Nanobody designs against enamine/imine deaminase

Target, enamine/imine deaminase: MSRTLSTENAPAAIGPYVQGVDLGSMIITSGQIPVDPKTGDVPEDVAAQARQSLENVKAIVESAGLKVGDIVKTTVFVKDLNDFATVNAAYEAFFTEHKATFPARSCVEVARLPKDVKIEIEAIAVRR

Starting nanobody, numbered sequentially along the chain: QVQLVETGGGLVQAGGSLRLSCATSGFTVSKYELGWYRQAPGKERELVASITISGRTDYADSVKGRFTISRDNAKNTISLEMNSLKPDDTAVYYCNILDAYGVPYGNWGQGTQVTVSS

Here is the predicted structure of the unmutated complex.
């Protein structure tokens, strides 16, 4: 029934987790911190971090044969909600560039993120 | 299966140098972020140095400027060059792979003891 998603175009999953799960009608990604899968580096500014997290989500969604437009829900974890306008602009540009409608969204501030990054994004996509 | 074998530890006087080596098998060092950890008696294991896939390095403040992490992709090994050693550097040293969240893989080697005398 469920299937593990794995792609070299998102940061490798070596711990007790997978990049994502394909349930058939829907897929769920792990939270994506803004690590570049090719270099292991994290960009400094929050807009670049938002973009990198979304690119990692996109890679996982595409590995299931779906596209950015199939994403129906995101959860955005931020270190500092004062960054939200900047995050929002990068987020809007990403979905607009892919000609996608905007998914449902939660955005919350958290005490700390892995590797002390400024943002983490997870997503749910549906197969139609 | 992932295996990690640390070598190069020993007894050295304060101000001295050591070079630690980590022989790895079951994975390709060039595909992962890698780190050196240490654990002094009665203390938590702590990360002292890391190296990303692209070769960018990071160090704990207590060792910055004195320790250098490197890797040899052809030999599938990781090294830690330790200079200007202090008694506070006395610990068992371990290498490991770090996941995408910076968390070490749960399989540790036996480590190598470094003892710095005053």
């Amino acid at each position: 029934m469920s299937r593990t998603l794995s792609t070299e175009n998102a940061p490798a999953a070596i711990g007790p987790y997978v990049q994502g799960v394909d349930l058939g009608s829907m897929i769920i990604t792990s939270g994506q911190i803004p690590v570049d899968p090719k270099t292991g580096d994290v960009p400094e500014d929050v807009a670049a971090q938002a973009r990198q997290s979304l690119e990692n989500v996109k890679a996982i969604v595409e590995s299931a044969g779906l596209k950015v437009g199939d994403i129906v829900k995101t959860t955005v974890f931020v270190k500092d909600l004062n960054d939200f306008a900047t995050v929002n602009a990068a987020y809007e540009a990403f979905f607009t560039e892919h000609k996608a409608t905007f998914p449902a969204r939660s955005c919350v501030e958290v005490a700390r993120l892995p590797k002390d990054v400024k943002i983490e994004i997870e997503a749910i996509a549906v197969r139609r | 299966q992932v295996q990690l074998v640390e070598t190069g530890g020993g007894l050295v006087q304060a101000g001295g140098s050591l070079r630690l080596s980590c022989a790895t098998s079951g994975f390709t060092v060039s595909k992962y972020e890698l780190g050196w950890y240490r654990q002094a008696p009665g203390k938590e294991r702590e990360l002292v140095a890391s190296i990303t896939i692209s070769g960018r390095t990071d160090y704990a403040d207590s060792v910055k400027g004195r320790f250098t992490i490197s890797r040899d992709n052809a030999k599938n090994t990781i090294s830690l060059e330790m200079n200007s050693l202090k008694p506070d550097d006395t610990a068992v040293y371990y290498c490991n792979i770090l996941d995408a969240y910076g968390v070490p893989y749960g399989n540790w080697g036996q480590g190598t003891q470094v003892t710095v005398s005053s």

All complexes were computer models, and all binding outcomes were predicted from them rather than measured.

The first design combined T52Y and S54H in CDR2. T52 had rested against target G40, S54 had shared a backbone hydrogen bond with target T39, and both had hydrogen-bonded to target D41. With these replacements, the binder was predicted to bind far less strongly. No reliable pose emerged; two rings may have been too bulky so close to the target loop.

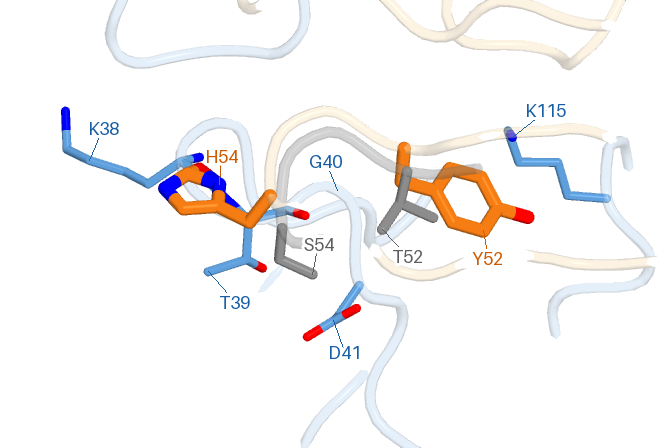
T52Y and S54H near target T39, G40 and D41, with old side chains gray, new ones orange and target residues blue. These views use one predicted model apiece and draw its polar contacts as dashes; the discussion ignores those that don't recur across predictions.

Next came I53R in CDR2 and A100V in CDR3. I53 had lain against target T39 and G40, with a backbone hydrogen bond to T39, while A100 had only grazed target residues including P11, I33 and V35. Predicted affinity fell far below that of the parent sequence, still the starting nanobody. The model could not place the binder confidently, and neither replacement could be singled out.

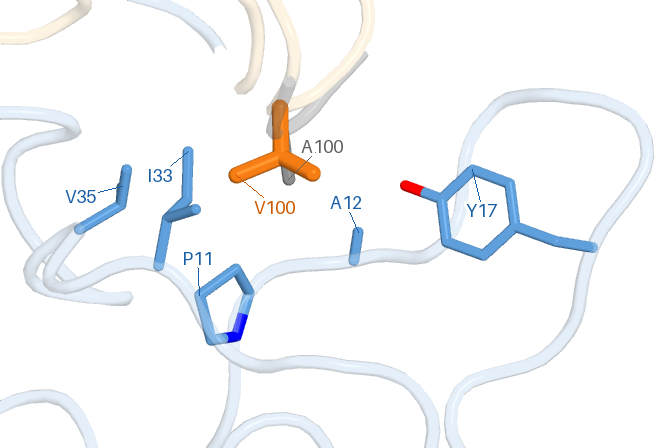
A100V near target P11, Y17, I33 and V35.

I53T changed the isoleucine beside target T39 and G40 on its own. Following this replacement, the modeled complex was less stable. T53 merely brushed target K38 through G40 and lacked the backbone hydrogen bond. New contacts elsewhere, including A100 with target P11 and Y105 with target G15, did not compensate. The smaller, polar threonine probably covered the loop less well.

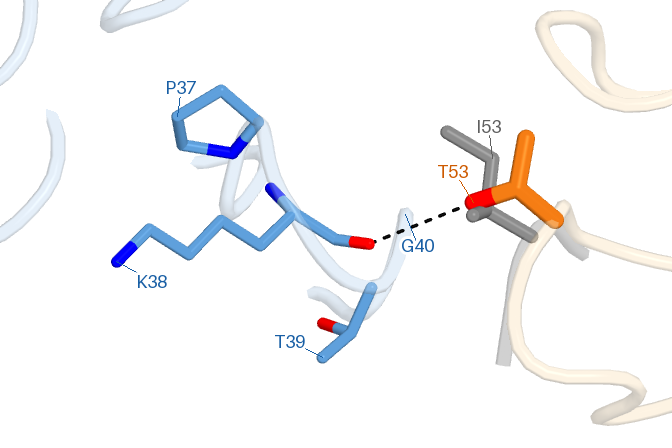
I53T beside target K38, T39 and G40.

Y105H replaced a CDR3 tyrosine that had leaned on target I14. Benchmarked against the parent sequence, it ranked about equally for predicted binding and was not kept. H105 hardly reached I14, while A100 gained contact with target P11. The tyrosine ring seemed dispensable.

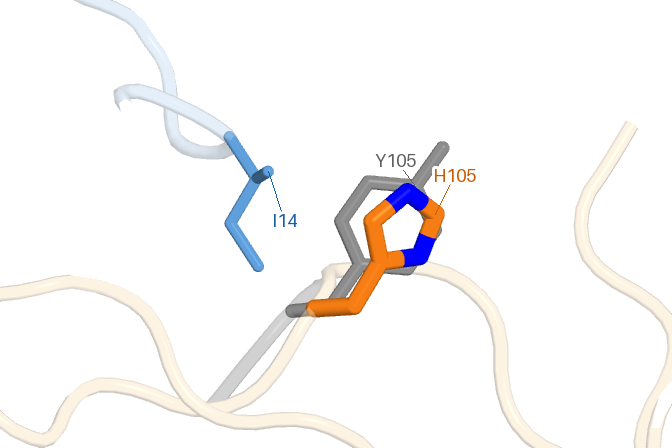
Y105H beside target I14.

I53F was then paired with Y101N. I53 had touched target T39 and G40; Y101, in CDR3, had packed against target Y17, I33 and P114 and hydrogen-bonded to the backbone of target G31. The pair was likely a large setback, according to the prediction. No dependable pose resulted. Asparagine could hardly have matched the tyrosine's reach, though phenylalanine may also have contributed.

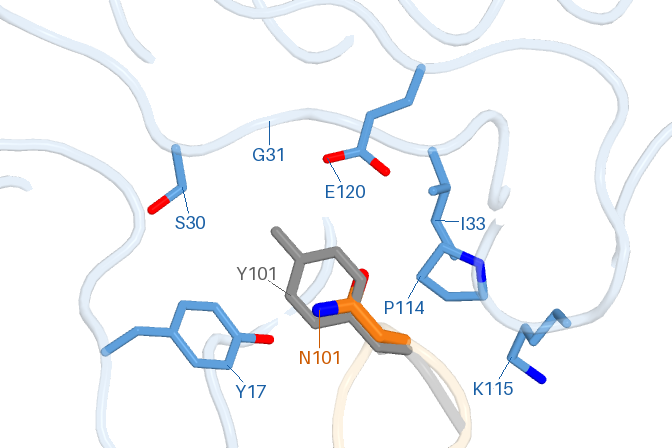
Y101N among target Y17, G31, I33 and P114.

The next design carried S54G and Y105L. S54 had hydrogen-bonded to target T39 and D41, and Y105 had touched target I14. Edited this way, the binder was expected to bind more strongly, and it became the parent sequence. G54 kept the backbone bond to T39, L105 packed against I14, and T52 traded its hydrogen bond with D41 for one to the T39 backbone. Glycine may have eased the fit of CDR2, and leucine plausibly suited the nonpolar I14, but their contributions were not separated.

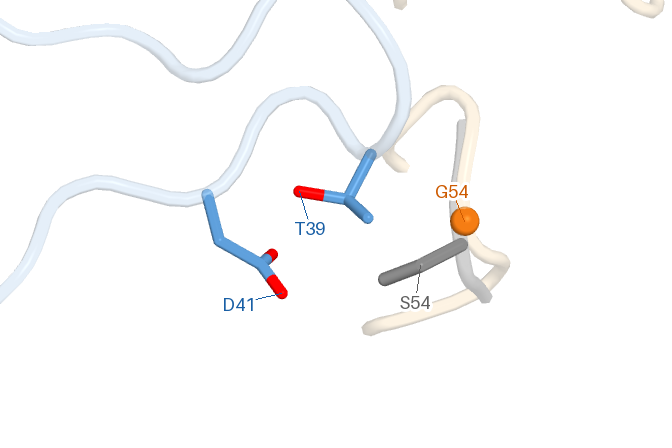
S54G beside target T39 and D41.

I53F was tried again, with I97Q in CDR3. In the new parent sequence, I53 had contacted target K38 and T39, and I97 had packed against target I14. Computed affinity decreased sharply, and the pose was uncertain. A polar amide may have been a poor partner for I14, or the ring at binder position 53 may have fitted badly.

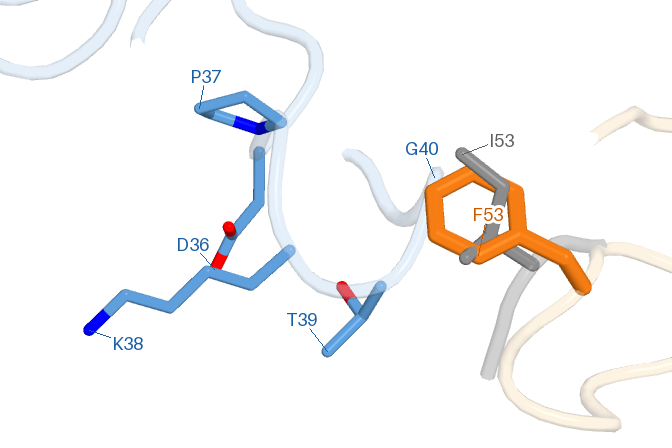
I53F near target P37, K38, T39 and G40.

I53R was combined with R56K, also in CDR2. I53 had rested on target K38 and T39, and R56 had formed a salt bridge with target D41. After these replacements, the complex was predicted to be less stable. R53 preserved the isoleucine's contacts and added a hydrogen bond to the backbone of target P37, and T52 regained its bond to D41. K56, however, touched D41 without a salt bridge. That loss, or a positive charge placed beside target K38, may have outweighed the added bonds.

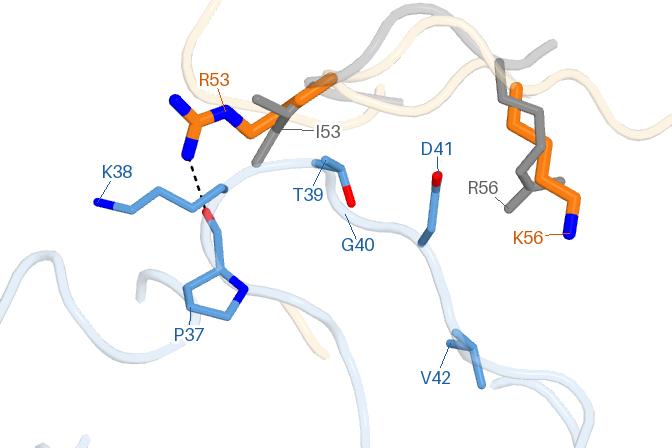
I53R and R56K near target P37, K38, T39 and D41.

D99E lengthened a CDR3 aspartate that had lain against target Y17. Compared with the parent sequence, it ranked far lower for predicted binding and yielded no trustworthy pose. Since the charge was unchanged, the extra length was the likely difficulty.

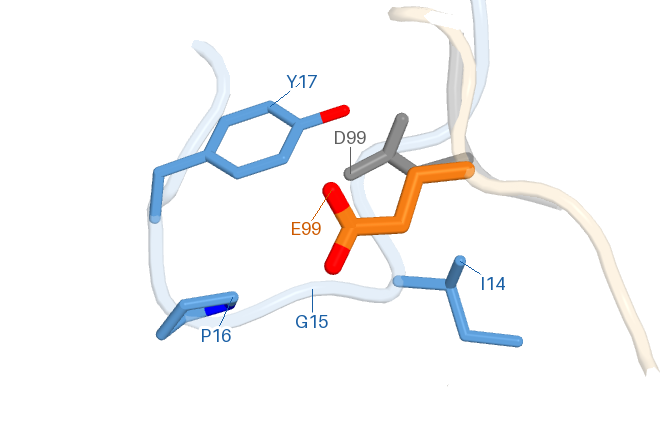
D99E near target I14, G15 and Y17.

G102R altered a CDR3 glycine that had only skimmed target K115. The prediction marked it as a likely major setback. No convincing pose was found. Arginine may have crowded or repelled K115, or the loop may have needed glycine's flexibility.

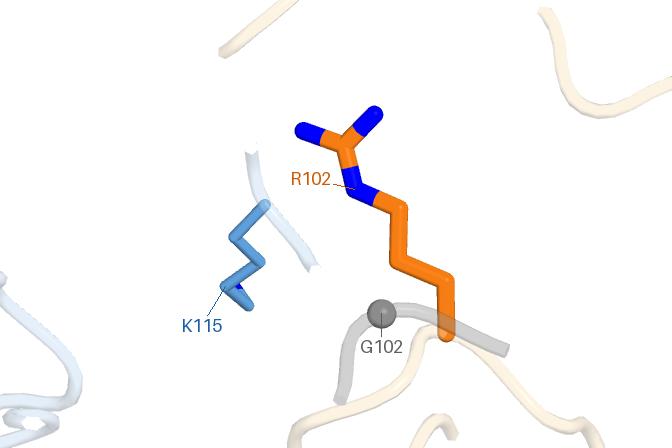
G102R beside target K115.

A100Y replaced the alanine whose backbone now hydrogen-bonded to target Y17. With this change, the binder was predicted to bind much less strongly, and its placement was unresolved. The space bordered by target P11, I33 and V35 was probably too tight for a ring.

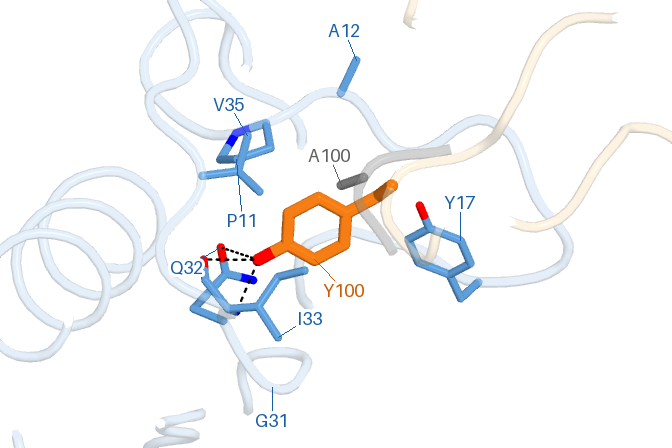
A100Y among target P11, Y17, I33 and V35.

Y101T exchanged the tyrosine that had touched target Y17, G31, I33 and P114. Modeled affinity dropped far below that of the parent sequence, with no reliable pose. Threonine, like asparagine earlier, was presumably too short to fill the site and reach the G31 backbone.

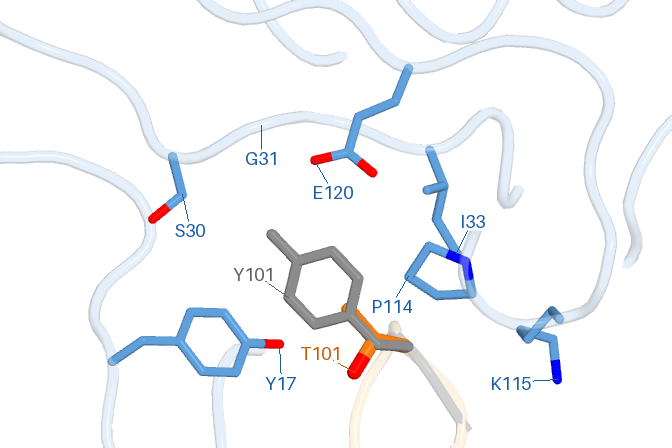
Y101T among target Y17, G31, I33 and P114.

T52V replaced the threonine that had hydrogen-bonded to the backbone of target T39. Following this replacement, the computed complex was more stable, and the design became the parent sequence. V52 gave up that bond and packed against target G40. Valine resembles threonine in shape but has a methyl in place of the hydroxyl, so compact nonpolar contact apparently mattered more here than the hydrogen bond.

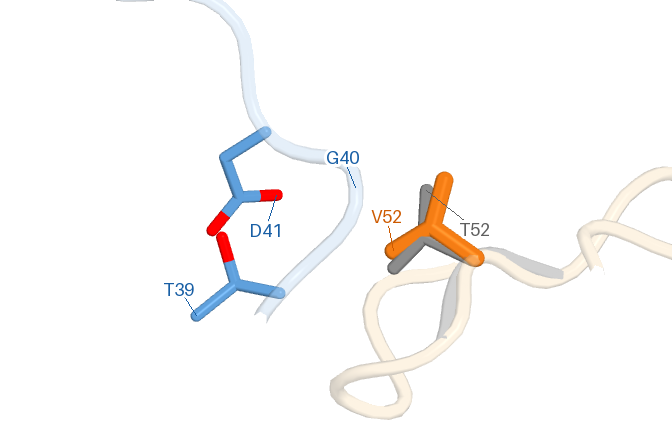
T52V beside target T39, G40 and D41.

D99R reversed the charge of the aspartate next to target Y17. Against the parent sequence, it ranked far lower for predicted binding, without a credible pose. Together with D99E, this suggested that long side chains fitted poorly here, whatever their charge.

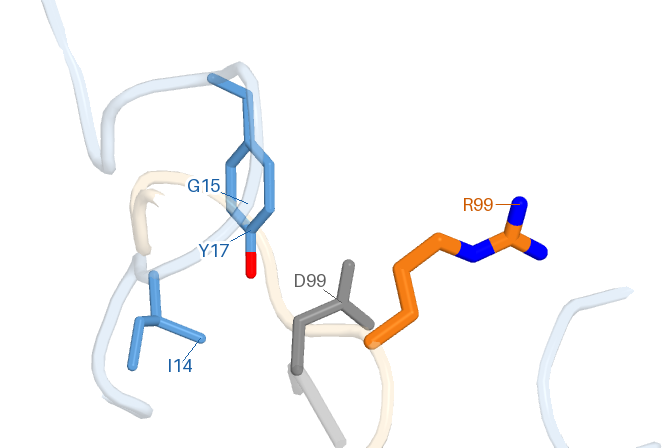
D99R laid onto the earlier design's pose, near target I14, G15 and Y17.

Another design paired V52T with A100V. V52 had packed against target G40, and the A100 backbone had bonded to target Y17. By prediction, this was likely a severe setback. T52 made only glancing contacts. V100 packed against target P11, I33 and V35 but lacked the Y17 bond, and I53 lost its backbone bond to target T39. V52T alone would simply have restored the previous parent sequence, so A100V appeared to account for the further loss, perhaps by nudging the binder out of position.

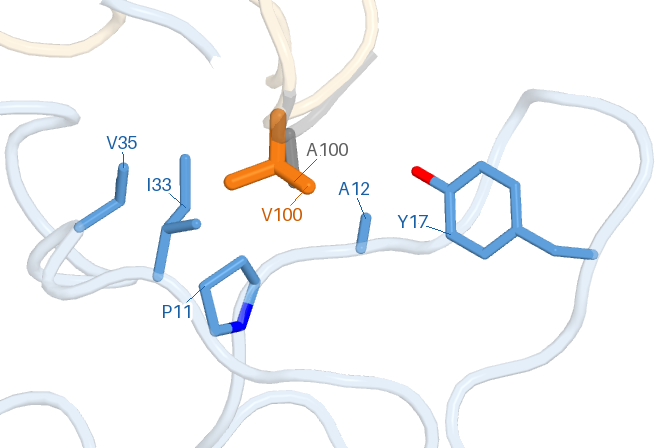
A100V among target P11, Y17, I33 and V35.

The best design overall carried T52V, S54G and Y105L. It was predicted to bind far better than the starting nanobody, with moderate confidence in the modeled interface.

Final sequence: QVQLVETGGGLVQAGGSLRLSCATSGFTVSKYELGWYRQAPGKERELVASIVIGGRTDYADSVKGRFTISRDNAKNTISLEMNSLKPDDTAVYYCNILDAYGVPLGNWGQGTQVTVSS

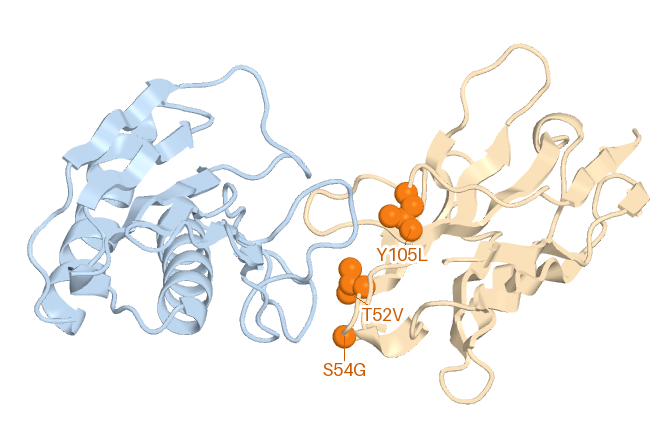
The whole final complex, with the target pale blue, the binder pale orange and side chains differing from the start as orange spheres.

The predictions favored a CDR2 lying close along target T39 to D41: compact, nonpolar V52 against G40, I53 and G54 making backbone hydrogen bonds to T39, and R56 forming a salt bridge with D41. In CDR3 they favored the large aromatic Y101, spanning target Y17, I33 and P114 and bonding to G31, flanked by short D99, small A100 and G102. Target I14 was covered by binder Y32, I97 and L105, with some latitude at position 105, while binder E33 paired with target K115; Y32 and E33 were never varied.

The predictions argued against enlarging binder positions 99, 100 or 102, shrinking Y101, or putting threonine at 53. Rings at 52 through 54, arginine at 53, lysine at 56 and glutamine at 97 were disfavored too, though only in combinations. Extra contacts did not by themselves improve predicted binding.